# Fitting a minibinder to a TFIIS-type domain protein

An aspartate ends the target's chain, placing negative charge at the edge of a site that also offers leucines, an isoleucine and aromatic rings. The target is a TFIIS-type domain-containing protein from the Bacteroidota/Chlorobiota group, and the binder is a 67-residue helical miniprotein.

Target sequence: MSKSKYVTQVCTSCGRESKMEIIGAVVGAENKIWYRCTRCHHSMMVDTAVKSKQDNVITYNREECVDYSPEKVFAVGVSIYHTDWDDMGKVTSKEKTSSGGNAIWVQFEKNGIKKLIENLQLAD

Starting binder: SRKDIFIRIYEENKDNYEELVKRASRELNFTKRERRILRKLLKKIGKDFDDPENIFYVFRKQVGWND

All structures and outcomes here are computed, with each design judged at its modelled interface rather than measured.

## 1. N54V and V58A

Problem: Do N54V and V58A, in binder helix 4, disrupt association with the target?

Solution: No, predicted association is greatly promoted. N54 lay against target L116, whereas V54 meets I117, a natural partner for a nonpolar side chain. The smaller A58 still touches target P70. Binder K40, K44 and E53 gain hydrogen bonds to target A123, Q121 and W85 respectively, suggesting that the pair lets the binder seat better. This becomes the running best.

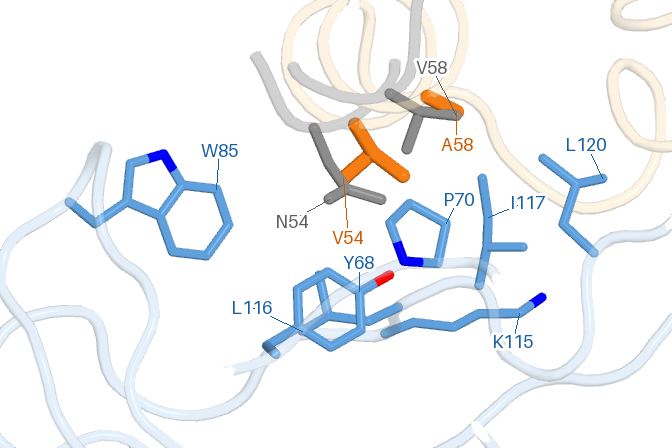
N54V and V58A near target P70, L116 and I117, with old side chains gray, new ones orange and target residues blue. In every panel, a dashed line is a polar contact in that particular model; the text goes by what most predictions agree on, which may be fewer bonds.

## 2. Y57F and K61V

Problem: What verdict would you give Y57F with K61V?

Solution: Neutral; predicted binding is flat. In helix 4, F57 keeps the tyrosine's packing against target Y68, P70, H82 and D84 but loses its hydrogen bond to T83, so the hydroxyl seems dispensable. V61 touches target P70 as the lysine did. Neither is kept.

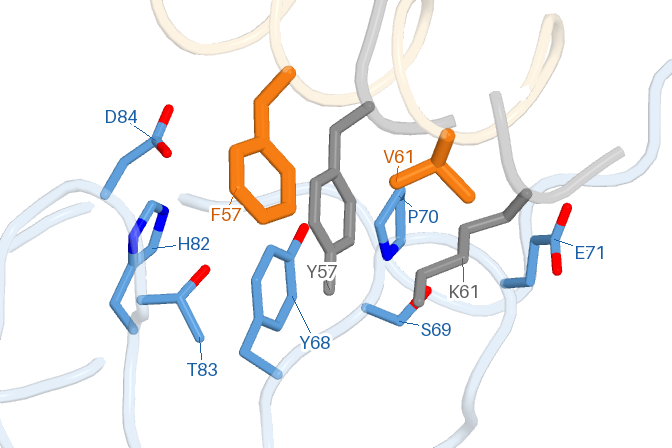
Y57F and K61V beside target Y68, P70, H82, T83 and D84.

## 3. F49Y and Y57W

Problem: Would you expect F49Y with Y57W to loosen the binder's hold?

Solution: Yes, the modelled hold loosens sharply. Binder loop residue F49 nestles among target A103, K115, L116 and I117. Y49 retains these, adding T97 and a hydrogen bond to the N102 backbone. The bulkier W57 loses target P70 and T83. The extra bond evidently cannot rescue the pair, which is dropped.

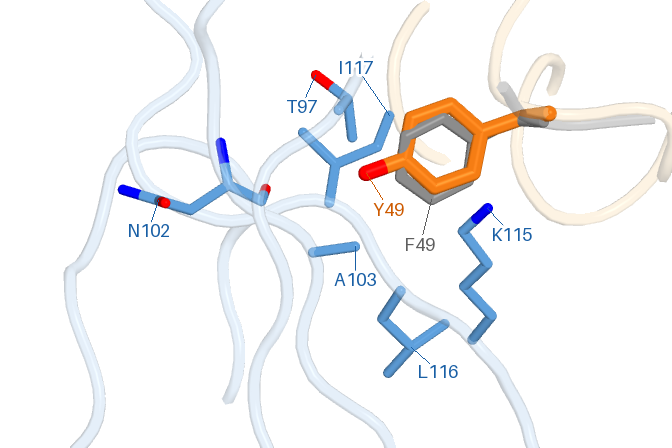
F49Y among target T97, N102, A103 and K115 to I117.

## 4. I37T and V54Q

Problem: Should I37T and V54Q go into affinity maturation?

Solution: No; they are predicted to undermine binding. Position 37, in helix 3, only grazes target L122 either way. Q54 adds L116 packing and hydrogen bonds to the target's K115 and I117 backbone, but binder K44 and E53 lose bonds to target S99 and W85. The longer, polar side chain may shift the fit.

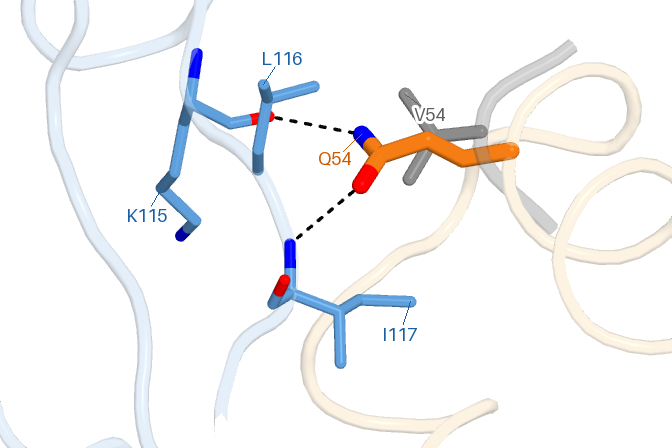
V54Q beside target K115, L116 and I117.

## 5. F49W and Y57V

Problem: Would the F49W, Y57V design bind less well than the running best?

Solution: Yes, it is expected to bind less well. W49 keeps the phenylalanine's partners, while V57 reaches only target H82 and D84, giving up Y68, P70 and T83. Losing that broad ring is a plausible cause, though the tryptophan may contribute.

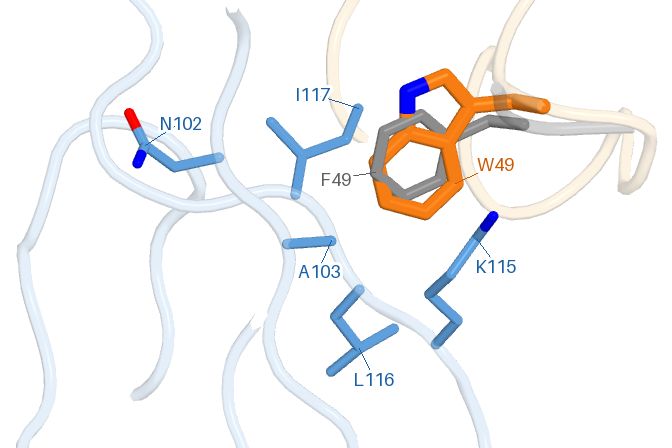
F49W against target A103, K115, L116 and I117.

## 6. Y57Q and A58Y

Problem: Is the Y57Q, A58Y design worth pursuing?

Solution: No, predicted binding is far worse. Q57 abandons the tyrosine's contacts and merely brushes target D84. Y58 extends beyond P70 to pack and hydrogen-bond with target Y68 and I117, yet binder L41 and K44 both lose target L120. A ring here apparently cannot replace one at 57, and may push helix 3 away.

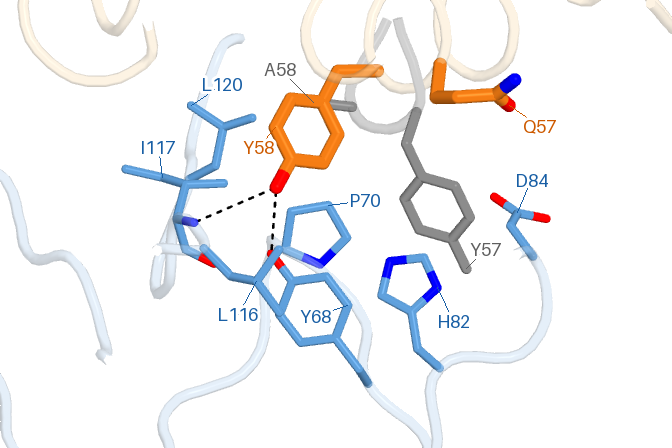
Y57Q and A58Y near target Y68, P70, D84 and I117.

## 7. R60K and Q62K

Problem: Do R60K and Q62K, in helix 4, disrupt association?

Solution: No, the model has association improving. K60 preserves the arginine's salt bridge to target D84. Q62 rested on target L120 and L122; K62 keeps L122 and also hydrogen-bonds to its backbone, which may explain the gain. Both mutations join the running best.

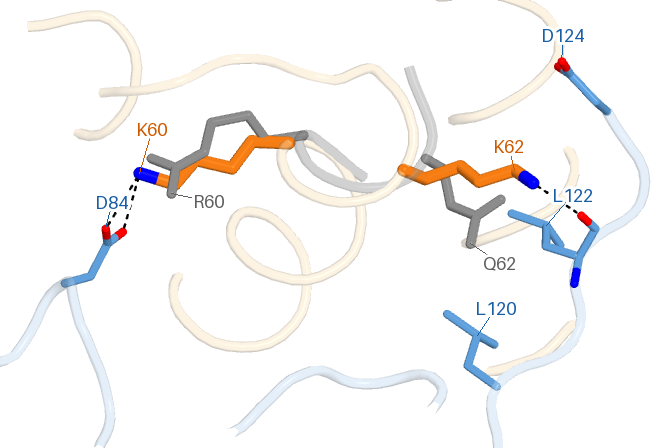
R60K and Q62K with target D84, L120 and L122.

## 8. K40R and I45V

Problem: How would you judge K40R with I45V, in helix 3?

Solution: Favourable; computed binding goes up. K40 touched target L122 and bonded to the A123 backbone. R40 gives up L122, but its several hydrogen-bond donors engage the backbone of both A123 and D124, and binder R36 also bonds to D124. V45 keeps the isoleucine's contact with target I117. A firmer grip on the target's tail may be responsible, and both mutations are carried forward.

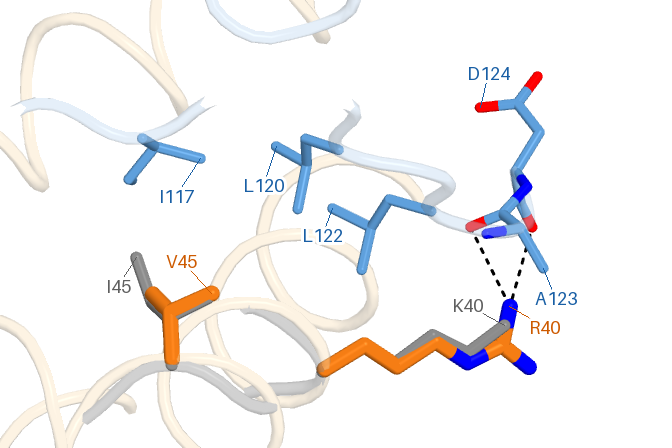
K40R and I45V near target I117, L122, A123 and D124.

## 9. L41M and F49G

Problem: Would you expect L41M with F49G to loosen the hold?

Solution: Yes, the predicted loosening is large. In helix 3, M41 keeps target L122 but loses L120. Glycine has no side chain, so all of F49's packing disappears. New salt bridges from binder D50 and D51 to target K115 and K114 apparently cannot compensate.

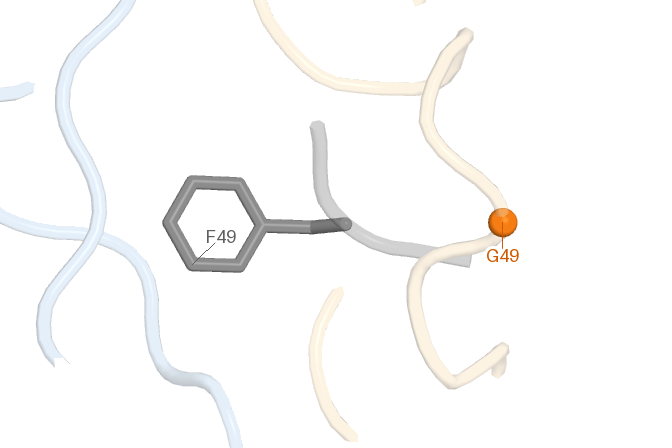
F49G, with the old binder laid onto the new pose and no target residue close enough to draw.

## 10. R33M and K62Y

Problem: Do R33M and K62Y belong in affinity maturation?

Solution: No; they seem to undermine modelled binding severely. In helix 3, neutral M33 loses the arginine's salt bridge and packing with target D124. Y62 still touches target L122 but forfeits the backbone hydrogen bond. Both remove positive charge near the acidic tail, a likely cost.

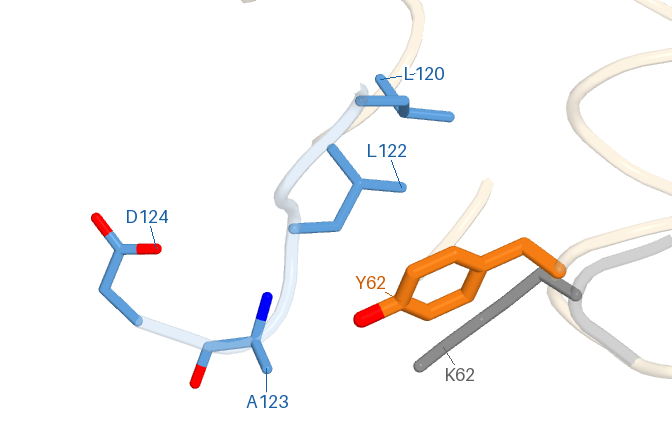
K62Y beside target L120, L122, A123 and D124.

## 11. F49Y and Y57W

Problem: Added to the present running best, would F49Y and Y57W make it bind less well?

Solution: Yes, far less well by prediction. F49 and Y57 each had a broad patch of target contacts, but the mutated binder cannot be placed reliably, so its contacts offer no explanation. The outcome echoes design 3.

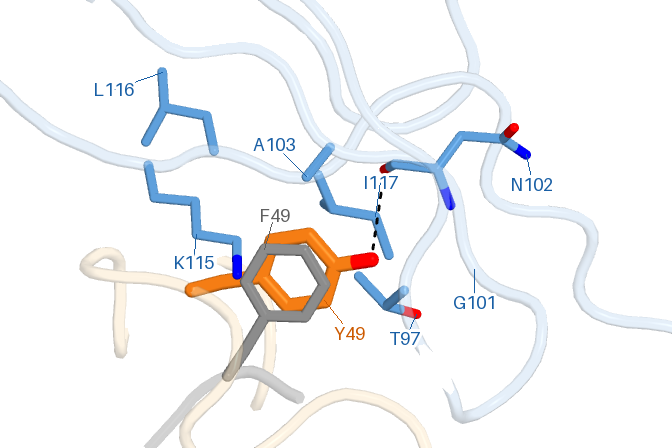
F49Y with target T97, N102, A103 and K115 to I117.

## 12. I7A and E18D

Problem: Is the I7A, E18D design worth pursuing?

Solution: Not for binding, which is predicted to be about the same. These positions, in helices 1 and 2, make no lasting target contact before or after. Binder R36 loses its bond to target D124 without evident cost. The running best stands.

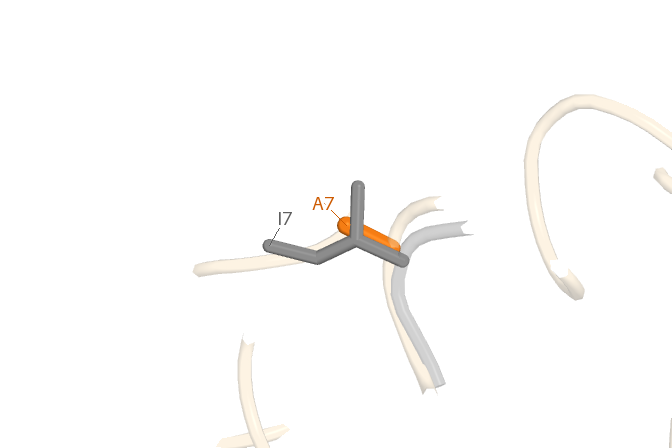
I7A, with no target residue near enough to draw.

## 13. R36K and L41Y

Problem: Do R36K and L41Y disrupt association?

Solution: Yes, predicted association is badly disrupted. K36 loses the arginine's bond to the target's D124 backbone. Y41 still meets target L120 and L122, but binder K44, K61 and K62 lose contacts with target Q121, P70 and L122 respectively. The larger ring may prop the surfaces apart.

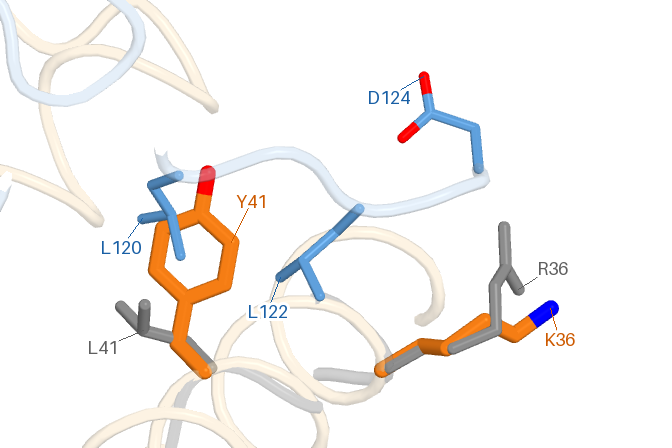
L41Y and R36K near target L120, L122 and D124.

## 14. F30M and D67N

Problem: What is your verdict on F30M with D67N?

Solution: Neutral; computed binding hardly moves. Neither loop position holds a steady contact with the target, in its old form or its new one. Neither mutation is kept.

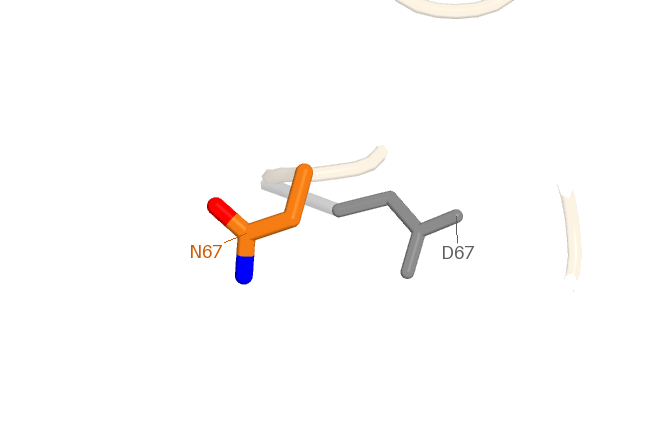
D67N, with no target residue within drawing range.

## 15. L41R and F49V

Problem: Would you expect L41R with F49V to loosen the hold?

Solution: Yes, it loosens greatly in the prediction. No trustworthy bound arrangement emerges, so the explanation rests on the old contacts. Arginine puts charge where L41 met target L120 and L122, and valine is probably too small to fill F49's place.

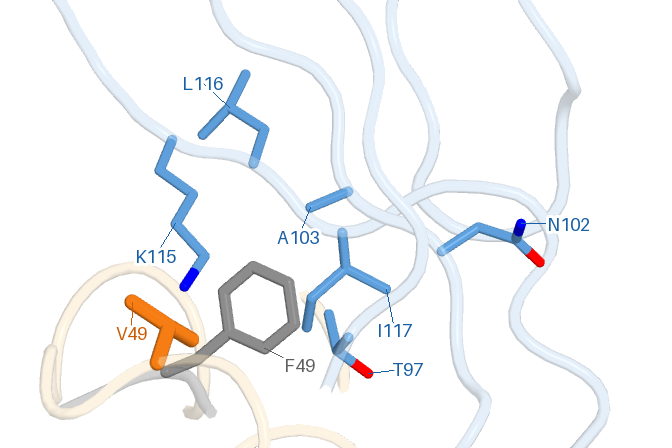
F49V, laid onto the earlier design's pose, with target T97, A103 and K115 to I117.

## 16. R36A and K60D

Problem: Should R36A and K60D go into affinity maturation?

Solution: No; they are expected to weaken binding. A36 cannot bond to target D124, and binder R40 lets go of it too. D60 loses the salt bridge to target D84, replacing a complementary charge with a like one.

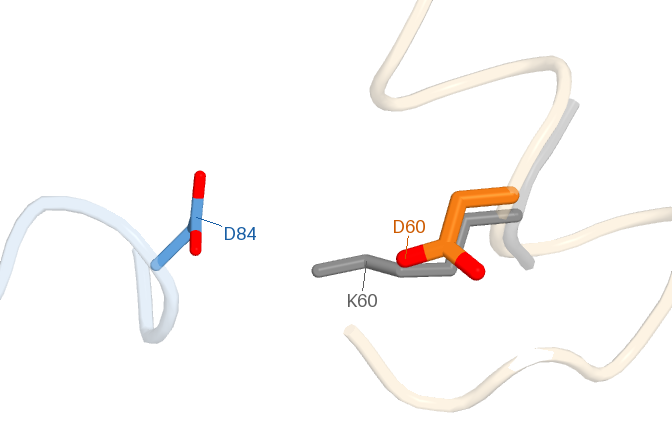
K60D and target D84.

## 17. R36K and F49L

Problem: Would the R36K, F49L design bind less well than the running best?

Solution: Yes, modelled binding is much weaker. K36 again misses target D124. L49 keeps target K115 and L116 but loses T97, A103 and I117, suggesting that a nonpolar side chain needs a ring's breadth here.

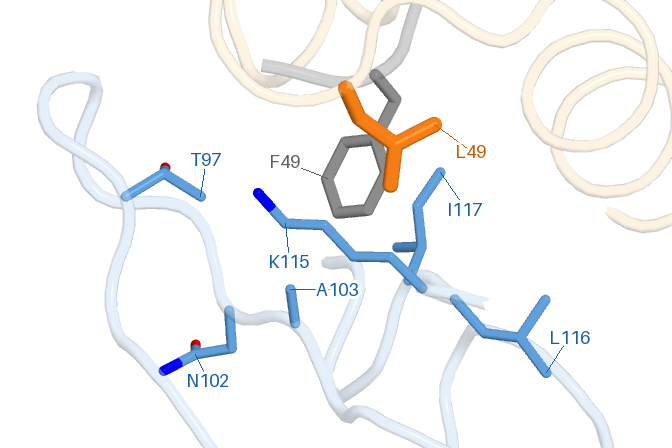
F49L among target T97, A103, K115, L116 and I117.

## 18. R36M and Y57D

Problem: Is the R36M, Y57D design worth pursuing?

Solution: No, it is predicted to bind far worse. M36 loses target D124, while binder R33 and R40 also lose bonds to the tail. D57 packs and hydrogen-bonds with target H82 but surrenders Y68, P70 and T83, and its charge sits near D84, where repulsion is likely.

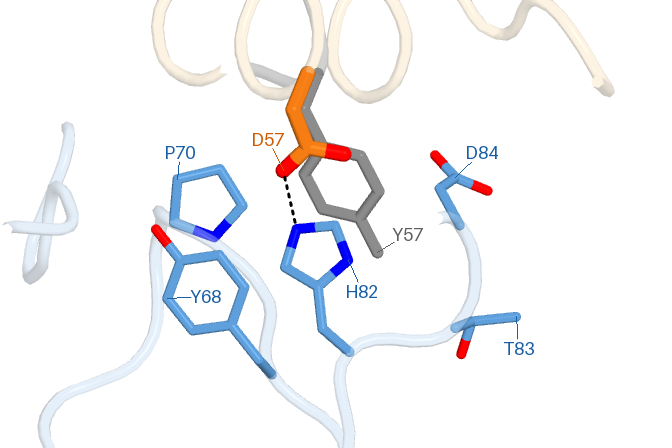
Y57D beside target Y68, P70, H82, T83 and D84.

## What this target wants from a binder

The overall best is design 8, carrying K40R, I45V, N54V, V58A, R60K and Q62K. Its interface is confidently modelled, and it is predicted to bind far better than the start.

Final binder: SRKDIFIRIYEENKDNYEELVKRASRELNFTKRERRILRRLLKKVGKDFDDPEVIFYAFKKKVGWND

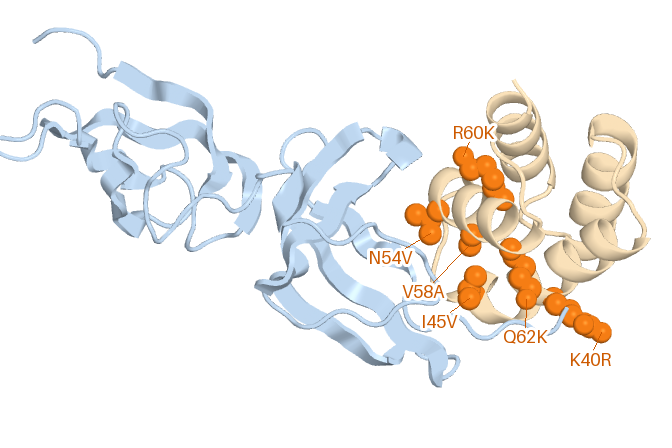
The final complex, with the target pale blue, the binder pale orange and side chains that differ from the start as orange spheres.

Mutations came in pairs, so individual roles are inferred. The predictions favor two aromatic anchors: phenylalanine at binder 49, against target T97, A103 and K115 to I117, and tyrosine or phenylalanine at 57, over target Y68, P70, H82 and D84. Around them they favor compact nonpolar side chains: leucine at 41 for target L120 and L122, valines at 45 and 54 for I117, and alanine at 58 for P70. Binder D48, never mutated, hydrogen-bonds to target T97 through S99.

They also favor positive charge at the edges, with binder R33, R36, R40 and K62 along the target's tail and K60 opposite D84. They disfavor shrinking or enlarging the anchors beyond these choices, bulk or charge at 41, acids facing D84, and removing the basic residues around D124. Extra hydrogen bonds alone are a poor guide, since several designs gain them and still lose predicted binding.